# Designing a minibinder against the SSCRP protein of Tolypocladium

The starting binder covered a largely β-stranded surface of the SSCRP protein from Tolypocladium. Aromatic side chains near the target's C-terminus lay beside an exposed strand edge, and the 93-residue minibinder rested its own sheet across both. All structures and binding outcomes here were computed rather than measured, with each verdict resting on how a predicted interface scored.

Target sequence: MKYSALSIGLFAGALGAPPSEVFMRDDVQTAHLTFHTDSCPETYALAVKADGSTVETAHDGLDIFLIDAPDYLAYSMCKFQTPGEVTLSTKLASDNVTTQIVLSPPQPVLSVRCEGKCLGTYVACYTSSGMLVGPCCNGFCAADLCRPWNTGR

Starting binder: MSKKEILAEALKELLKDPEAKKLLKEFMASDDYPNIMIKPPDKNALGADIKPFIDEDGKPFVAIALSRGDKIEILGMPKEEFNEVLKEVLKEQ

The two are predicted to dock like this:
Amino acid sequence: MKYSALSIGLFAGALGAPPSEVFMRDDVQTAHLTFHTDSCPETYALAVKADGSTVETAHDGLDIFLIDAPDYLAYSMCKFQTPGEVTLSTKLASDNVTTQIVLSPPQPVLSVRCEGKCLGTYVACYTSSGMLVGPCCNGFCAADLCRPWNTGR
Amino acid sequence: MSKKEILAEALKELLKDPEAKKLLKEFMASDDYPNIMIKPPDKNALGADIKPFIDEDGKPFVAIALSRGDKIEILGMPKEEFNEVLKEVLKEQ
């Protein structure tokens, strides 16, 4: 796996930098996820801070087969709690831009936990010295920038 | 040019980099391999971002974003087709 989550075992800087820890948490990304059922056109949305905290969905009665993840690399950086075993895959939505997570078999998602940093659209994905900065939240890294999947259209 | 021909030409160039060759072989060998990001060594060289997806039937699918300077091309194909092209190019190495 090329993308690493934020290092979990790290303490906030040497010798108590509590304000720095609080400030870094305030800089964390938020994943805006939309959960789709397979039986009806019901959906629900969830905003999950990528700070490692667990967010309950409160929708344990809905079988979810797709999750829209347009602004966060949720496939790699989120953990979805389900009652049974699940296989997760990704696909592009019909808009050719939005990355979707596919659940097989469809089942409720009880909670979500996200942690890690990804790069927003048109954010530089290489440094001036040519080092890879990190993964794109949605889309791909090309010509120095993270770009949406519909680039060149 | 067909998308297979575009991919084959791209792979011939990318495989000149030993690190890219290693990553591409690992990607071909596994259905669960994460995306590959191949940085071009300079602005005139080819770069690639290769991501695994599934198609509407749940079968492995690959999106390939190729770039050279400001020019970007995006290809999509079944992973089996991607693997066939890669195997052919590797035989020619």

At the outset, binder F53 lay against target T90, K91, L92 and W149, while binder I54 paired its backbone with T90 and binder E56 formed a salt bridge with K91. Binder A65, I72 and I74 gathered around target F140. Each step introduced binder mutations into the incumbent, the best design up to that point, and was compared with it.

## Step 1: N35L/A63L

Binder N35, in strand 1, had no consistent contact with the target, and A63, in strand 3, touched target W149. The pair was predicted to be beneficial and became the incumbent.

L63 reached target L92 as well as W149, while L35 only grazed target L73 and P135. The pose moved, bringing binder L23 and M37 against target A5 and L6. A leucine may fill the hydrophobic space by W149 better than an alanine, although neither mutation was tested alone.

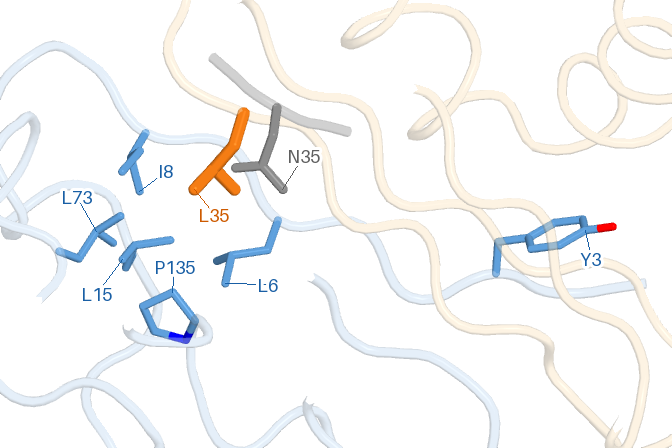
N35L near target I8, L73 and P135, with the old side chain in gray, the new one in orange and target residues in blue. Here and below, any dashes link polar atoms that lie close in one sampled model; the text goes by what most predictions agree on, which may be fewer bonds.

## Step 2: Y33D

Binder Y33 sat in a loop and made no lasting contact with the target. Replacing it with aspartate was predicted to be neutral, so the incumbent stayed.

D33 just brushed target Y75. Binder L35 gained a backbone hydrogen bond with target I8, and binder P34 lost its contact with Y75. In this pose the carboxylate apparently had no partner to make use of it.

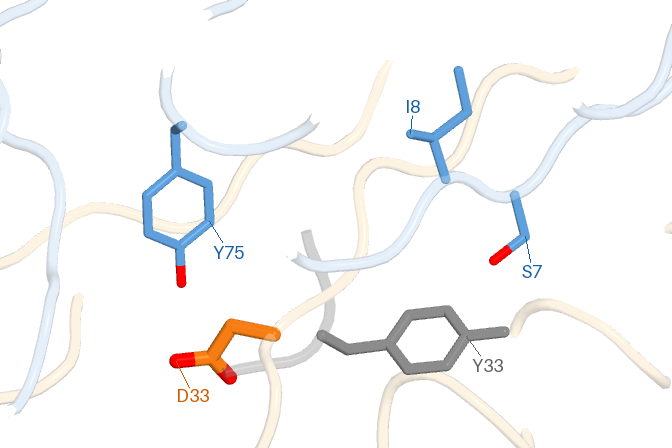
Y33D beside target S7, I8 and Y75.

## Step 3: S67Q

Binder S67, in strand 3, rested on target A142. With glutamine there, predicted affinity fell sharply, and the variant was dropped.

Q67 still touched A142 but added no hydrogen bond. Elsewhere, binder L23, M37 and I72 lost target A5, L6 and R147, respectively. The longer side chain may have disturbed the fit in this background, but its own contacts did not explain so large a loss.

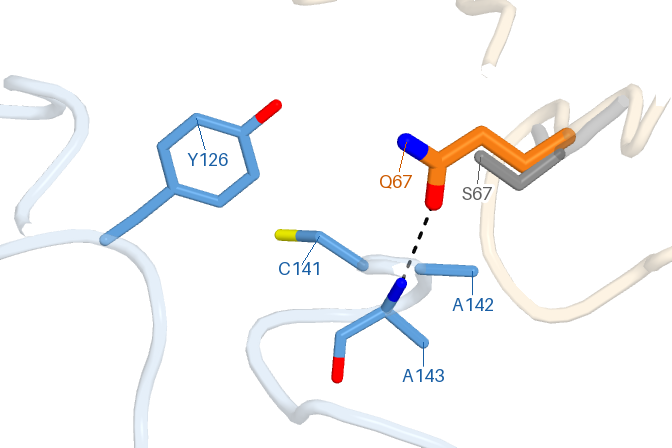
S67Q with target Y126, C141, A142 and A143.

## Step 4: P41K/L63Y

Binder P41 was a loop residue with no stable target contact, whereas L63 lay against target L92 and W149. The variant scored below the incumbent and was set aside.

K41 found no partner, and Y63 touched the same residues as the leucine had. The pose shifted, and contacts with target A5, L6 and Y75 disappeared. The bulkier ring may have displaced the binder, or removing the proline may have loosened the loop.

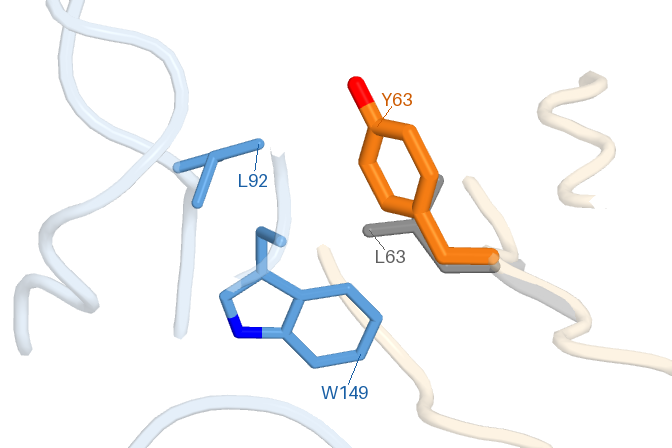
L63Y against target L92 and W149.

## Step 5: K39Y/D49N/S67Q

Binder K39, in strand 1, touched target Y126 and G130 and hydrogen-bonded to the G130 backbone. D49, in strand 2, lay on target F140 and bonded to the C141 backbone, and S67 touched A142. The triple mutant was predicted to bind more tightly and took over as incumbent.

Y39 kept Y126 and paired its backbone with target S4. N49 preserved the aspartate's contacts without its charge. Q67 now hydrogen-bonded to the backbone of target A143, and binder I72 and I74 gained T151. Since S67Q alone had been strongly deleterious in the predictions, one or both of its companions probably offset it or changed its surroundings.

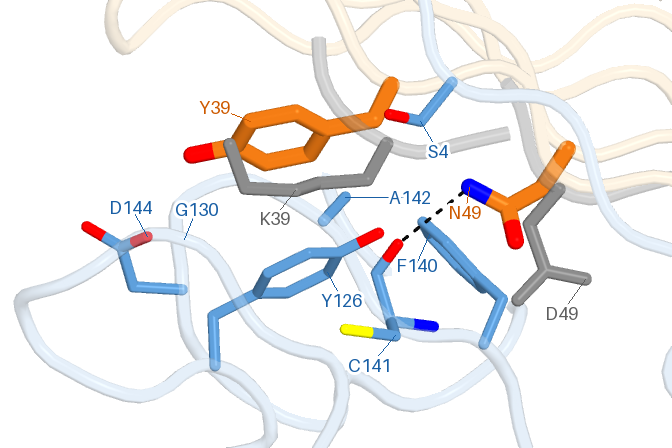
K39Y and D49N among target S4, Y126, G130, F140 and C141.

## Step 6: L35K/K43G/K51Q

In the new incumbent, binder L35 paired its backbone with target I8 and touched W149. K51, in strand 2, also touched W149, while the loop residue K43 had no regular partner. The result was a large predicted loss, and the mutations were discarded.

No reliable pose emerged, so new contacts could not be read. A charge at position 35 may suit its hydrophobic surroundings poorly, but the shorter Q51 or the more flexible G43 could also have contributed.

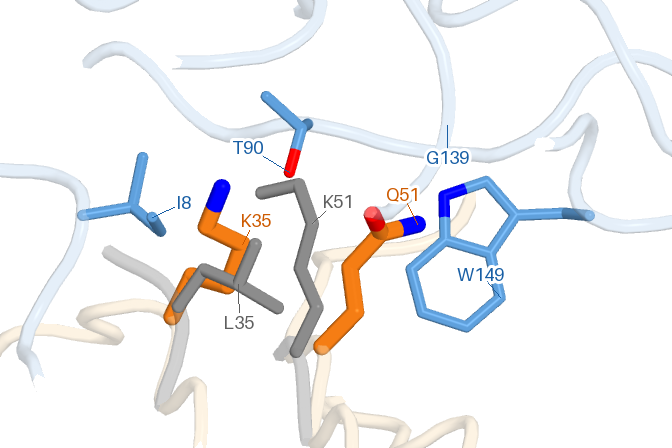
L35K and K51Q near target I8, T90 and W149, with the variant laid onto the earlier design's pose.

## Step 7: L23N/L35V/F53Y

Binder L23, in helix 2, covered target A5 and L6, and L35 engaged I8 and W149. F53, in strand 2, sat among target T90, K91, L92 and W149. This combination scored far below the incumbent and was not kept.

The model could not place the binder with confidence. Asparagine made a greasy contact polar, valine shortened a side chain, and tyrosine added a hydroxyl at a closely surrounded site. Any of these could have been responsible.

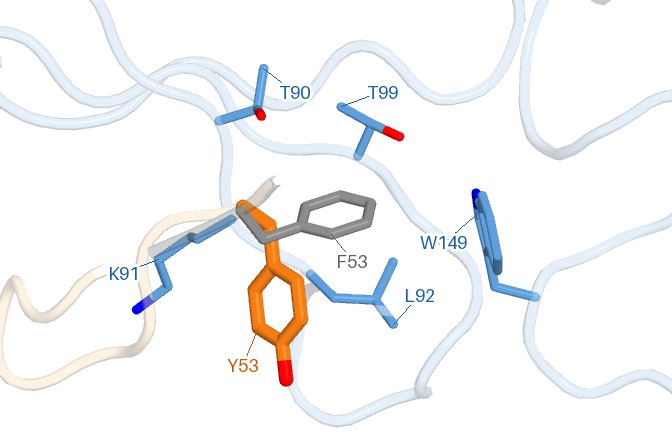
F53Y by target T90, K91, L92 and W149, with the variant superposed on the earlier design's pose.

## Step 8: P41M

The binder's loop residue P41 now lay against target M1, K2 and Y3. Methionine was predicted to be deleterious, leaving the incumbent in place.

M41 made a backbone hydrogen bond with K2 and packed against it, but no longer touched M1 or Y3. Other binder residues picked up Y3, evidently without making up the difference. Proline's ring may hold this loop in a useful shape, which would also fit step 4.

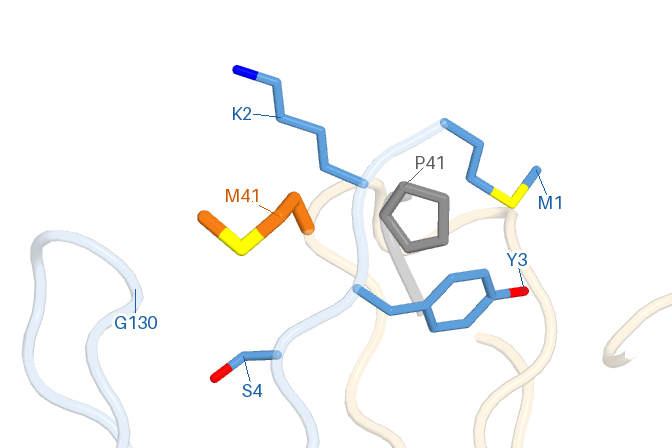
P41M alongside target M1, K2, Y3 and S4.

## Step 9: I38Y/F53W/L63M

Binder I38, in strand 1, touched target Y3 and A5. F53 contacted T90, K91, L92 and W149, and L63 shared W149 with it. Predicted affinity dropped steeply, and the variant was rejected.

The pose was too uncertain to assign contacts. All the replacements were larger or longer than the originals, so crowding was a plausible cause, though it could not be traced to one position.

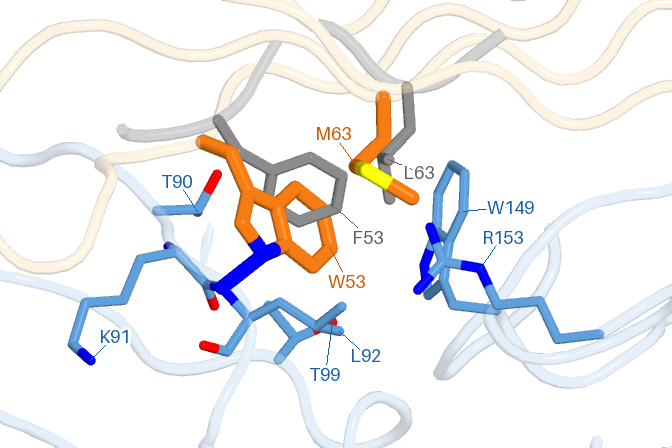
F53W and L63M around target T90, K91, L92 and W149.

## Step 10: E19D/I72A

Binder E19, in helix 2, touched target A5, and I72, in strand 4, lay across target F140, R147 and T151. The double mutant was predicted to bind much more weakly and went no further.

D19 hardly reached A5, and A72 retained only F140. A salt bridge appeared between binder K43 and target D144, while Q67 lost its bond to A143. The reduced coverage at position 72 seemed the likelier cause, although aspartate is also a poorer helix former than glutamate.

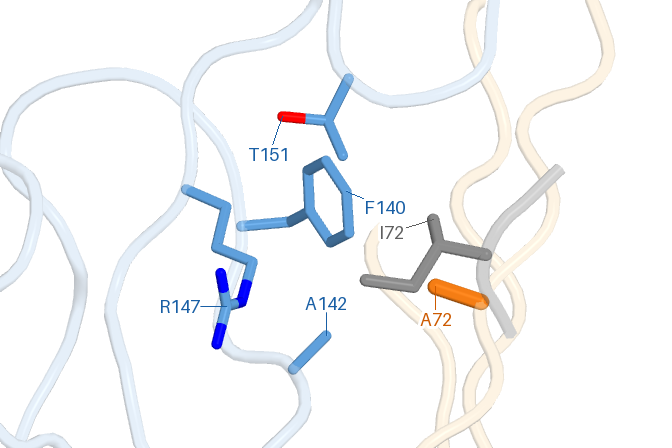
I72A facing target F140, A142, R147 and T151.

## Step 11: Y33T/L63I

Binder Y33 by now rested on target S7, and L63 on W149. Changing both gave a predicted loss, so the incumbent stood.

T33 made no persistent contact, whereas I63 touched both L92 and W149. Giving up S7 without a replacement may have been costly, or the β-branched isoleucine may have fitted less well than leucine.

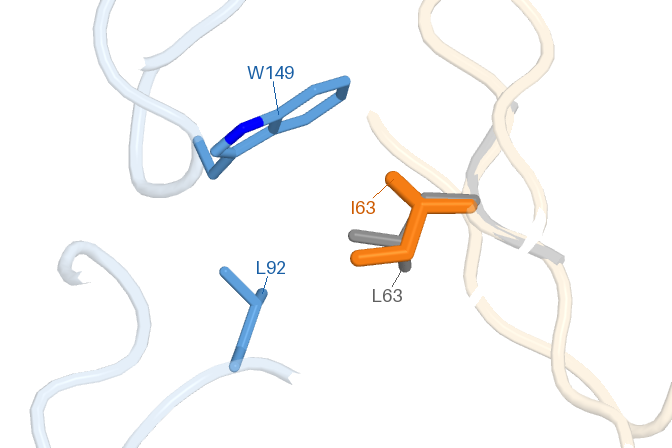
L63I next to target L92 and W149.

## Step 12: L35K/Y39L/I54K

Binder L35 and Y39 paired their backbones with target I8 and S4, and touched W149 and Y126, respectively. I54, in strand 2, paired with target T90 and contacted S89, K91 and V102. The variant was predicted to be strongly deleterious and was discarded.

No dependable pose was obtained. Lysine at position 54 would put a positive charge near target K91 and the nonpolar V102. L35K had also been part of the large loss in step 6, which made it a suspect without isolating it.

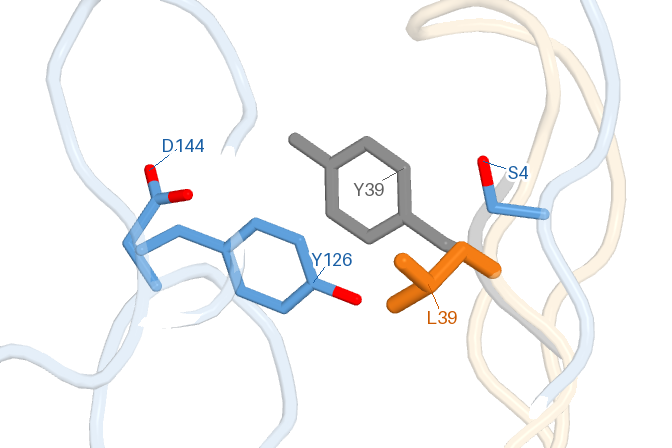
Y39L near target S4, Y126 and D144, with the variant placed on the earlier design's pose.

## Step 13: Y33D

Binder Y33 touched target S7 in the incumbent, which now carried the step 5 mutations. Here the aspartate brought a predicted gain and was carried forward.

D33 lay against target Y75 and T90 and hydrogen-bonded to both the backbone and the side chain of T90. Binder Y39 gained a hydrogen bond to target D144, while Q67 lost its bond to A143. The same mutation had been neutral in step 2, so the intervening changes probably brought the loop within reach of T90, whose hydroxyl and backbone amide suit a carboxylate.

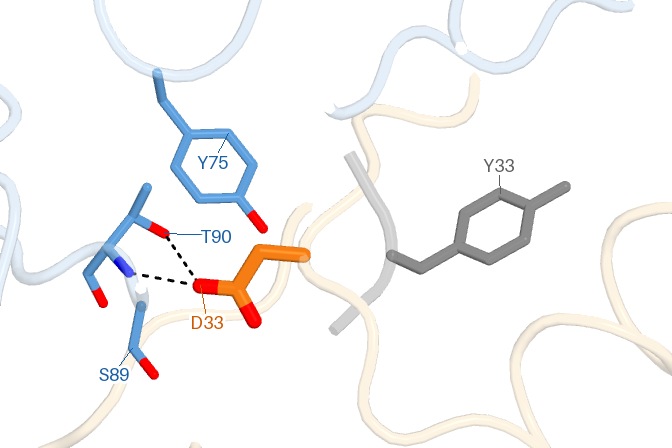
Y33D with target Y75, S89 and T90, with the old binder laid onto the new pose.

## Step 14: E19L

Binder E19, in helix 2, only skimmed target A5. Leucine left predicted affinity about level, and the incumbent was retained.

L19 packed more fully against A5, while binder M37 lost target L132. Extra contact with so small a side chain at the rim probably offered little.

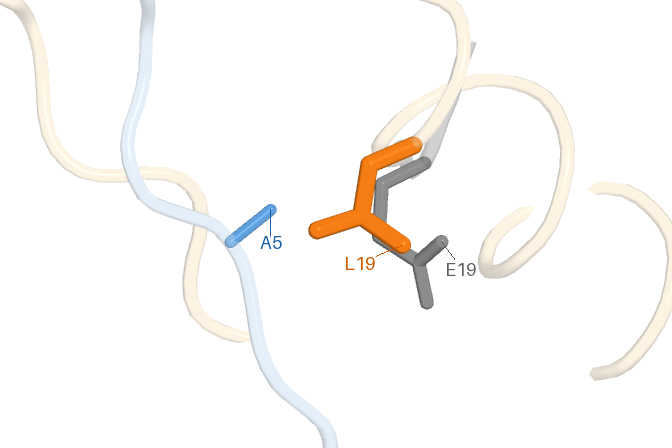
E19L beside target A5.

## Step 15: L35I/I72R

Binder L35 paired its backbone with target I8, and I72 covered target F140, R147 and T151. The variant scored well below the incumbent, a large predicted loss, and was dropped.

The prediction did not settle on a trustworthy pose. Arginine would bring a positive charge close to target R147 and replace the nonpolar cover on F140. That reading agreed with step 10, but β-branching at position 35 could also have mattered.

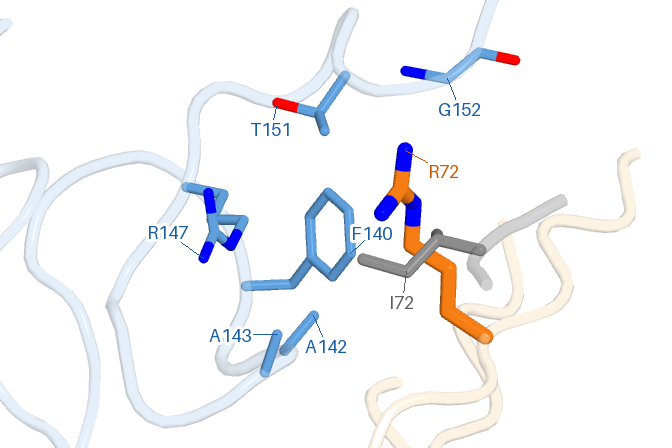
I72R among target F140, A142, R147 and T151.

## The final design

The best design came from step 13 and carried Y33D/N35L/K39Y/D49N/A63L/S67Q. It scored far above the start, with a confidently predicted interface.

Final binder: MSKKEILAEALKELLKDPEAKKLLKEFMASDDDPLIMIYPPDKNALGANIKPFIDEDGKPFVLIALQRGDKIEILGMPKEEFNEVLKEVLKEQ

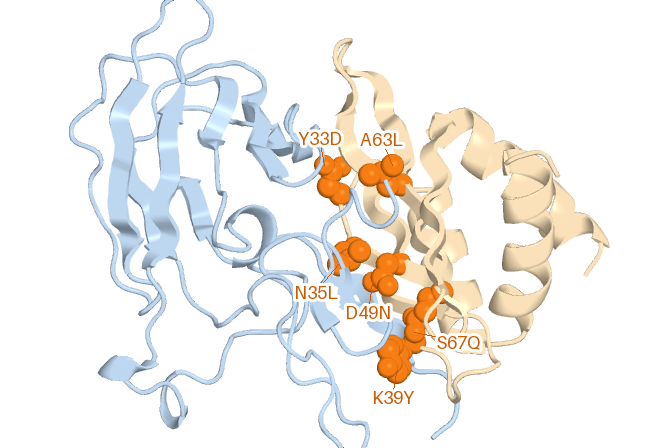
The whole final complex, with the target in pale blue, the binder in pale orange and side chains that differ from the start as orange spheres.

## What the predictions favored

The predictions favored a binder that paired with two target strands. Binder L35, M37 and Y39 ran along target I8, L6 and S4, with L23 and P41 covering the same N-terminal stretch. Binder P52 and I54 bonded to target T90, beside the salt bridge from E56 to K91.

Hydrophobic side chains of moderate size suited the aromatic patch: binder F53 and L63 on target W149, and I72 and I74 on F140. Polar groups fitted where they had partners, as with binder D33 at target T90, N49 at the C141 backbone and Y39 at D144. D33 and Q67 both depended on their background, and position 19 accepted either glutamate or leucine.

The predictions disfavored replacing binder P41. They also argued against positive charge at binder positions 35, 54 and 72, β-branching at 35, a shortened side chain at 72, and larger residues at 53 and 63. Those warnings came from combined mutations, so each remained an inference about the individual position.